# Editing a minibinder against a bacterial CdiA nuclease domain

The target is a bacterial tRNA nuclease CdiA C-terminal domain-containing protein.

Target sequence: MPATRSYKRGFEFPHEGFVQRAIENYFTAAGFQLTTDNHIDLQCVHPVTSETWHIEAKGVTTQIGLDFRTCVGQLVQGMHSESAKYAIAIPDTQAYQAQVAKLKPWVVSRLGIHWLFVSQDGSVRIVAPSVA

Starting binder: MPRKRSSKLSRRELIELVDELFEEVADAIEEFQKNGGGDSPFTKDELREMLDDFFEAVEELAREQ

Structure prediction before any mutation:
Amino acid sequence: MPATRSYKRGFEFPHEGFVQRAIENYFTAAGFQLTTDNHIDLQCVHPVTSETWHIEAKGVTTQIGLDFRTCVGQLVQGMHSESAKYAIAIPDTQAYQAQVAKLKPWVVSRLGIHWLFVSQDGSVRIVAPSVA
Amino acid sequence: MPRKRSSKLSRRELIELVDELFEEVADAIEEFQKNGGGDSPFTKDELREMLDDFFEAVEELAREQ
């Protein structure tokens, strides 16, 4: 099995491959070391600060609402580390913003979910949960 | 009549309960995603209702802060 992460569901915006590459570029440029156990998970660890991220990336599909909701449940099931930051990376489109808006703010805050919005130019915008 | 809440959940307790709730729907979702839903015993609308119910339960559990 090749260990490369070259295979994605499309590399053009707003497909998952574009989103995956954008977050990998963002965290590499920020000094993180990237680790993947399976080609669907991204773990980033900063070697100086020990800051750790666990990130799921999703792109556009024919079933965005179903995929988004499933992704949230799966993210929570993987929340085993008390010190890691957990995020979902998605294209910055009106369709995905509408899905994020359906979650109540206190759900996002209590679960500690970060959003990584990826724009067509490859830039990444981080939206942290409100801290209570 | 005011609604009485149980004791506040910690973040860890909330995560555990959400995990349990999601397991109830996870098999249905996984089955639906096989081959784009063609072989699923669930319709897209049924899965949406199950996920809406899941999120409503999560919303209630998390609201205590």

Every structure here is computed, and every binding outcome is inferred from those structures rather than measured.

## 1. F22W

Does the F22W mutant bind the target more tightly than the starting binder, our first parent sequence? No, predicted binding is weaker. F22, in the binder's first helix, lies against target T70, G73, Q74 and Q77. A glycine leaves room for a ring to lie close to the target helix, but tryptophan may be too large, and the mutant has no reliable placement.

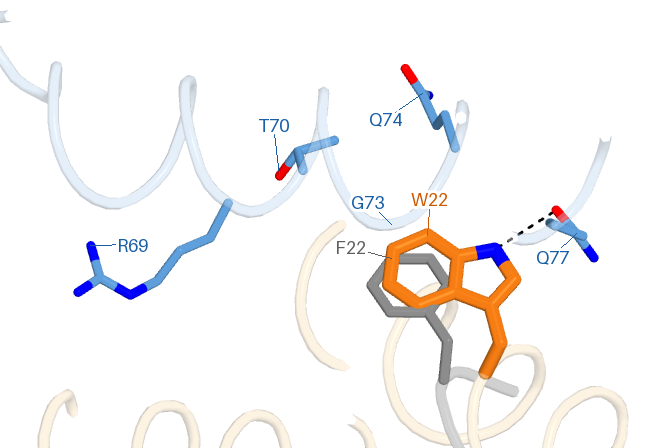
F22W beside target T70, G73, Q74 and Q77, with the old side chain gray, the new one orange and the target blue. The close-ups each come from a single predicted structure, whose polar contacts are dashed; the discussion ignores those that don't recur across predictions.

## 2. F22Y/E59D

Would F22Y/E59D be worth keeping? No, predicted binding declines. Tyrosine adds a hydroxyl to the ring at 22, while aspartate shortens E59, which rests against target K104 and W106 from the binder's second helix. The binding mode becomes uncertain, and either edit could be responsible.

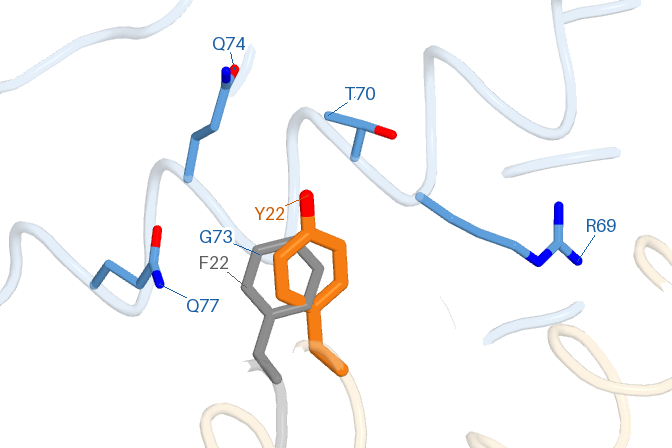
F22Y with target T70, G73, Q74 and Q77.

## 3. R11E/E23F

Is R11E/E23F predicted to strengthen or weaken binding? It is predicted to weaken it. In the first helix, R11 donates a hydrogen bond to the backbone of target L111, which glutamate cannot do, and E23 only grazes target Q77. Losing that bond may matter, but the mutant docks too uncertainly to tell.

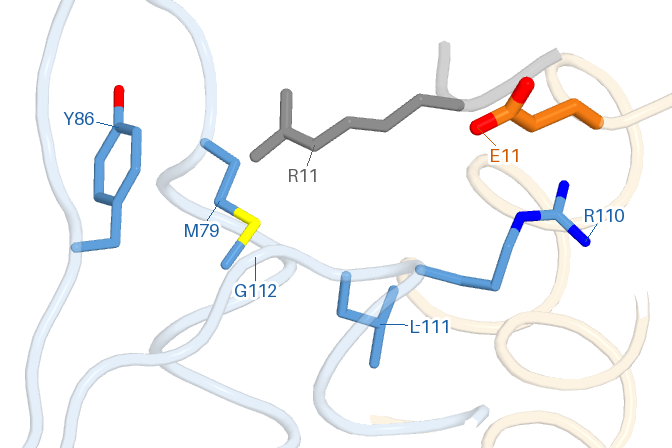
R11E near target R110, L111 and G112, overlaid on the parent's pose.

## 4. I29L/L61Q

What does I29L/L61Q do to binding? It weakens it in the model. Binder I29 leans on target T70, and L61 just brushes target R110. One edit moves a side-chain branch and the other makes a greasy position polar. No dependable pose emerges, and these modest contacts do not explain why.

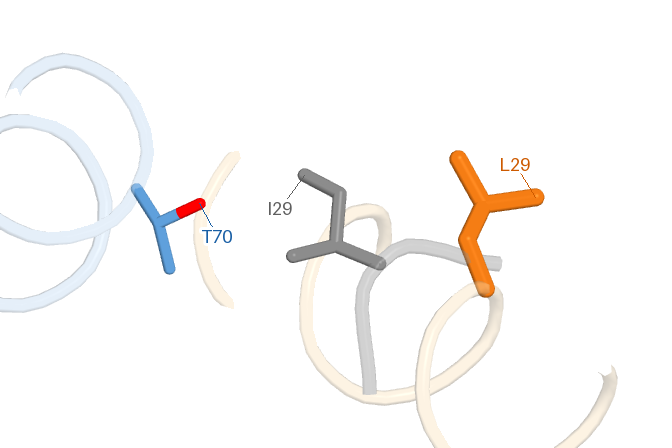
I29L beside target T70, overlaid on the parent's pose.

## 5. E23Y/E64Q

Is the E23Y/E64Q mutant the better binder? No, it is predicted to be worse. Binder E23 hardly meets target Q77, and E64, in the tail, has no lasting partner. Both edits remove a negative charge, but the contacts offer no clear reason why the pose becomes uncertain.

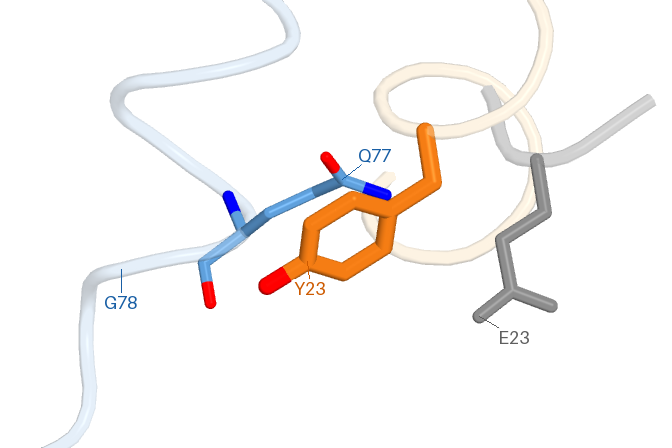
E23Y near target Q77 and G78, overlaid on the parent's pose.

## 6. Q65N

Does Q65N bind more tightly than the parent sequence? No, computed binding is weaker. Q65, the binder's last residue, rests on target R110. Asparagine keeps the amide but is one carbon shorter, so it may fall short, though there is no trustworthy pose to confirm this.

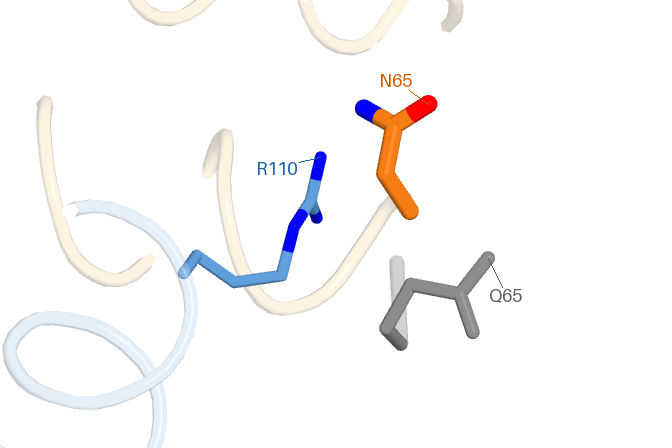
Q65N beside target R110, overlaid on the parent's pose.

## 7. I15Y/D52F

Would adopting I15Y/D52F help? No, modelled binding declines. Binder I15 makes hydrophobic contact with target M79, and D52 forms a salt bridge with target R69. Phenylalanine cannot supply that charge, and tyrosine may crowd the methionine. The mutant finds no convincing placement.

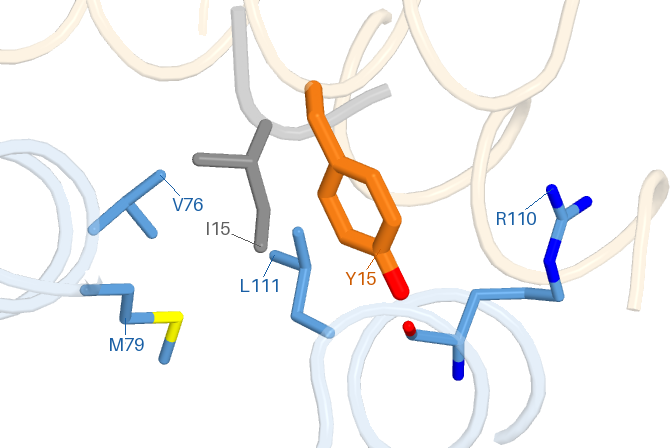
I15Y near target V76 and M79, overlaid on the parent's pose.

## 8. D19S

Does D19S strengthen or weaken predicted binding? It strengthens it greatly. D19, in the first helix, hydrogen-bonds to target Q77 through its side chain. S19 instead nestles against Q77 and bonds to it through the binder's backbone. A small, uncharged residue plausibly lets the helix sit more snugly, with no carboxylate to strip of water. This mutant becomes the parent sequence.

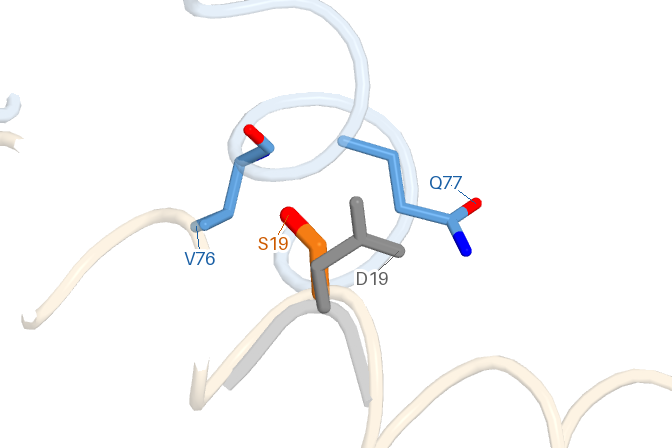
D19S with target V76 and Q77.

## 9. V58M

Does V58M weaken or strengthen binding? It weakens it sharply in the prediction. V58, in the second helix, sits against target V107. Methionine is also hydrophobic, but longer and more flexible. In this parent sequence the edit leaves no reliable pose, and the contacts do not reveal why.

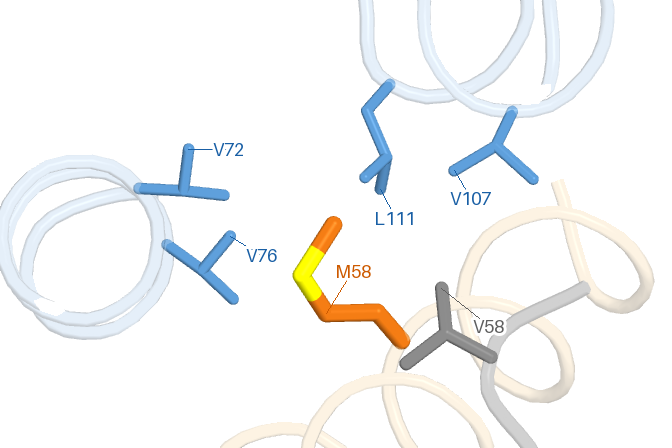
V58M among target V72, V76, V107 and L111.

## 10. I15K/E59F

Is I15K/E59F predicted to be the better binder? No, it is predicted to be far worse. Binder I15 now covers target V76 and M79, a greasy surface ill suited to lysine. Phenylalanine at 59 removes a negative charge beside target K104. Either could explain the loss of a well-defined pose.

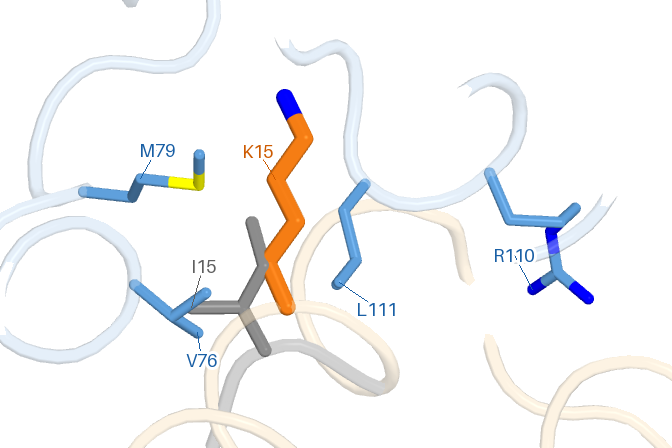
I15K near target V76 and M79, overlaid on the parent's pose.

## 11. L14N

Does L14N hold the target more tightly than the parent sequence? No, predicted binding is much weaker. L14, in the first helix, lies against target R110 and L111. Asparagine is polar and a poorer helix former, so it probably gives up useful hydrophobic packing. The mutant cannot be placed with confidence.

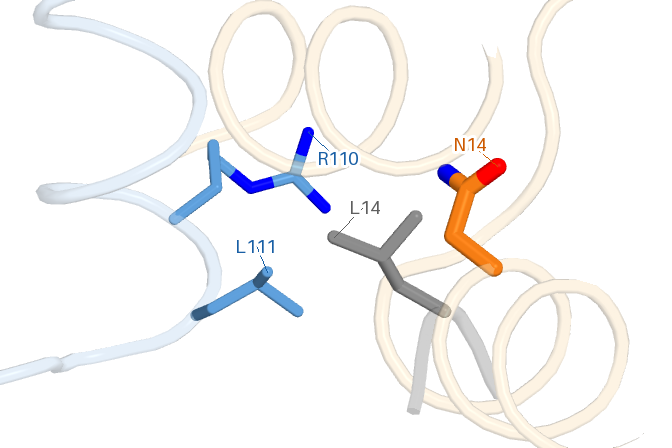
L14N beside target R110 and L111, overlaid on the parent's pose.

## 12. R11L/V18I

Is R11L/V18I worth keeping? No, computed binding declines. Binder I18 keeps valine's contact with target V76 and also reaches L111. Binder L11, however, loses arginine's hydrogen bond to the L111 backbone and only skims that region. The added packing may be too little to repay the lost bond.

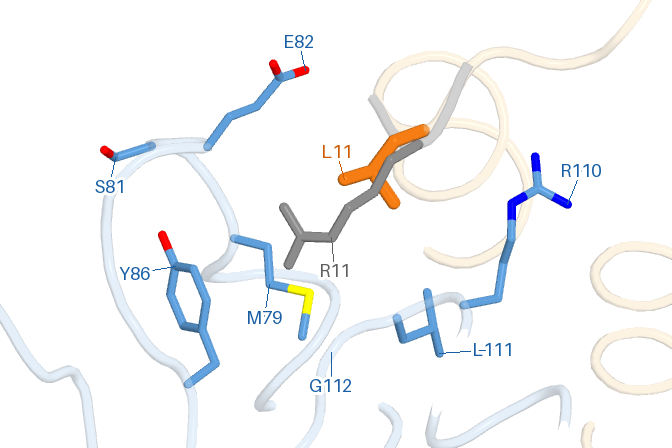
R11L near target E82, R110, L111 and G112.

## 13. L9W/R63I

Is L9W/R63I expected to strengthen or weaken binding? It is expected to weaken it greatly. Both positions lie outside the binder's helices: the backbone of L9 bonds to target R110, and R63 lies against target W106. Isoleucine lacks arginine's reach, and tryptophan might disturb the backbone at 9, but the pose is too uncertain to say.

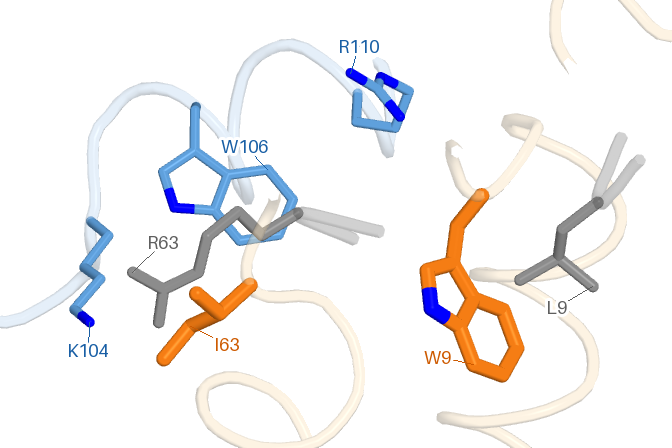
L9W/R63I with target K104, W106 and R110.

## 14. L51K/D52G

Which way does L51K/D52G move binding? It weakens it substantially in the model. Binder L51 packs against target L66 and R69, while D52 pairs with R69. The edits put a positive charge near that arginine, remove its acidic partner and introduce helix-loosening glycine. All could contribute, and no credible pose remains.

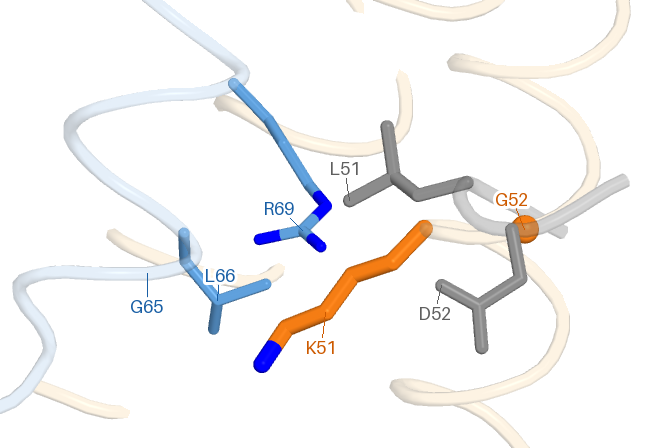
L51K/D52G with target G65, L66 and R69.

## 15. R11K/E59D

Is the R11K/E59D mutant the better binder? No, it is predicted to be far worse. Binder K11 stays positive but loses the hydrogen bond to target L111. D59 stays beside target K104, loses V107, and bonds to W106 through its side chain instead of its backbone. Preserving charge is not enough here, perhaps because reach and geometry matter too.

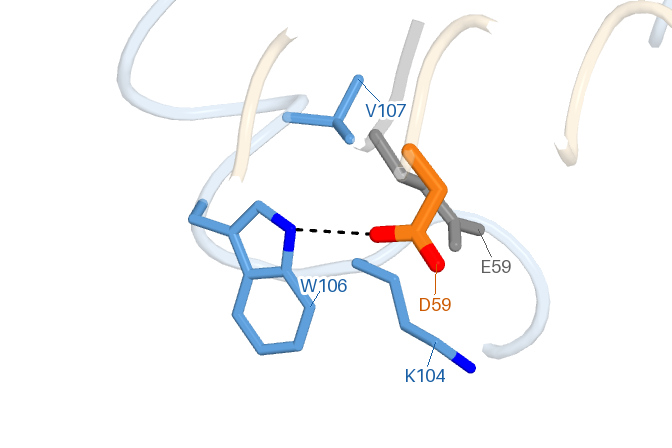
E59D with target K104, W106 and V107.

## 16. E59V/A62E

Does E59V/A62E bind more tightly than the parent sequence? No, modelled binding is far weaker. Binder A62 tucks against target V107 and R110, where glutamate may not fit despite its complementary charge. Valine at 59 also removes the acid near target K104. The mutant's placement is unreliable.

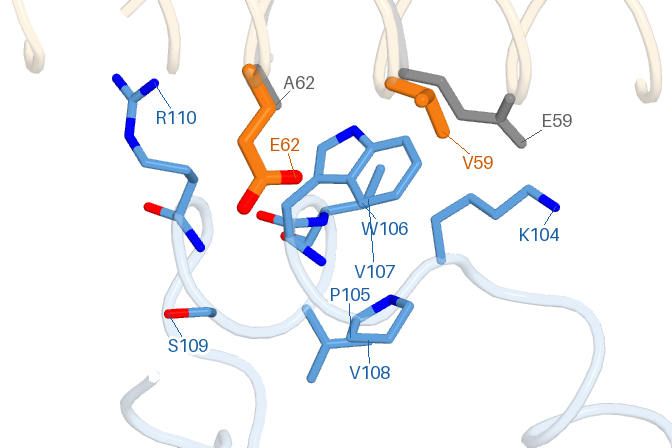
E59V/A62E near target K104, W106, V107 and R110, overlaid on the parent's pose.

## 17. G36D/R48E

Would G36D/R48E be worth adopting? Yes, predicted binding improves. Binder position 36, in the loop between the helices, has no steady target contact before or after. At 48, glutamate replaces an arginine grazing target R69, plausibly turning repulsion into attraction, though its contact is still light. Binder F54 also gains contact with target G73. Neither edit is tested alone, and both enter the parent sequence.

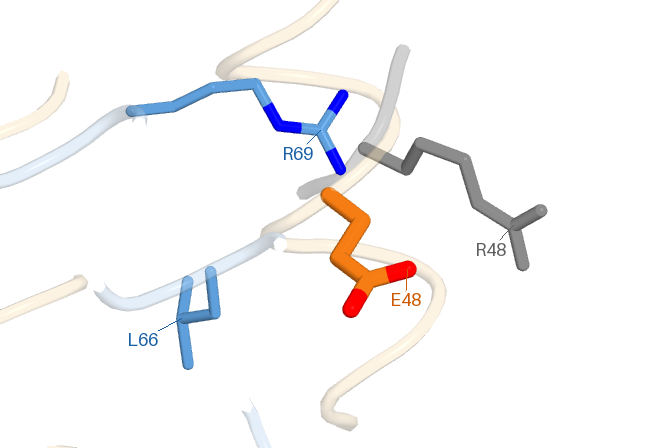
R48E near target L66 and R69.

## 18. L51M/E59K

Is L51M/E59K predicted to strengthen or weaken binding? It is predicted to weaken it. Binder M51 keeps target R69 but loses L66. K59 touches target W106 and V107 but leaves K104, possibly through charge repulsion, and loses the backbone bond to W106. New contacts from binder E23 to target Q77 and binder L47 to target L66 apparently do not compensate.

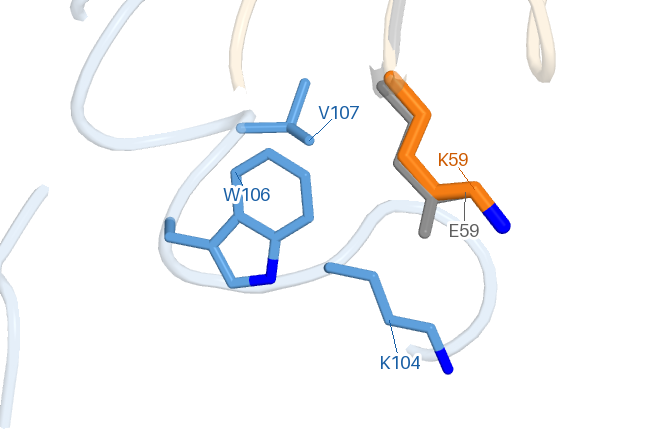
E59K with target K104, W106 and V107.

## 19. K44L/V58M

Does K44L/V58M weaken or strengthen binding? It strengthens it in the prediction, and both edits are kept. Binder L44 gives up lysine's hydrogen bond to the backbone of target T62 but still packs against Q63. V58 by now only grazes target V107 and L111, whereas M58 settles against V72 and V107. Binder L47 gains target L66, while E59 loses its packing against target W106.

V58M alone is strongly unfavorable in mutant 9, so its effect seems to depend on its surroundings. K44L or the inherited G36D/R48E may let methionine fit, or K44L may supply the gain itself.

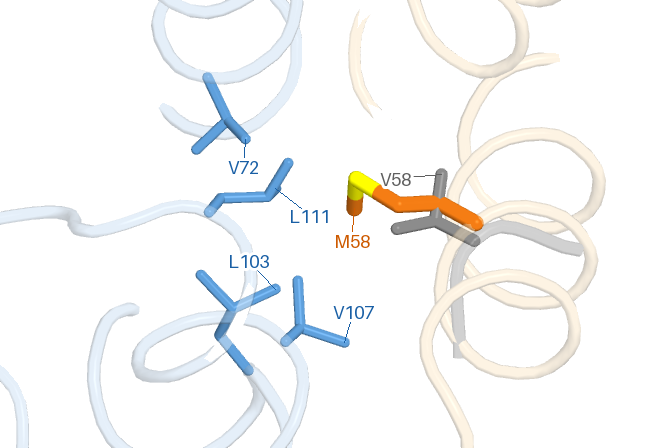
V58M among target V72, L103, V107 and L111.

## What the target asks of a binder

The best design carries D19S/G36D/K44L/R48E/V58M. It has a confidently modelled interface and is predicted to bind far better than the starting binder.

Final binder: MPRKRSSKLSRRELIELVSELFEEVADAIEEFQKNDGGDSPFTLDELEEMLDDFFEAMEELAREQ

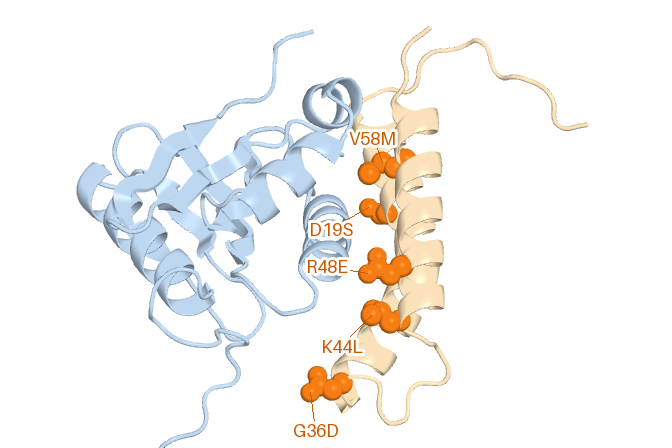
The final complex, with the target pale blue, the binder pale orange and the side chains that differ from the start as orange spheres.

Along the binder's first helix, the predictions favor hydrophobic residues at 14, 15 and 18 against target L111, M79 and V76, and phenylalanine at 22 over target G73. Small, neutral serine at 19, facing target Q77, gives the only improvement traceable to a single edit. Arginines at 11 and 12 pair with target E82 in the final model, and R11 also bonds to the target's L111 backbone.

Along the second helix, the favored design surrounds target R69 with salt bridges from E48 and D52 and packing from L51 and F55. Binder F55 and M58 cover target V72, although methionine is favored only in combination with other edits. Binder E59 lies beside target K104, and little A62 fits against target V107 and R110.

The predictions argue against tryptophan at 22, a polar residue at 14 and shortening Q65. With less certainty, since the edits come in pairs, they also disfavor positive charge near target R69, a large residue at 62, and replacing binder R11, I15, D52 or E59.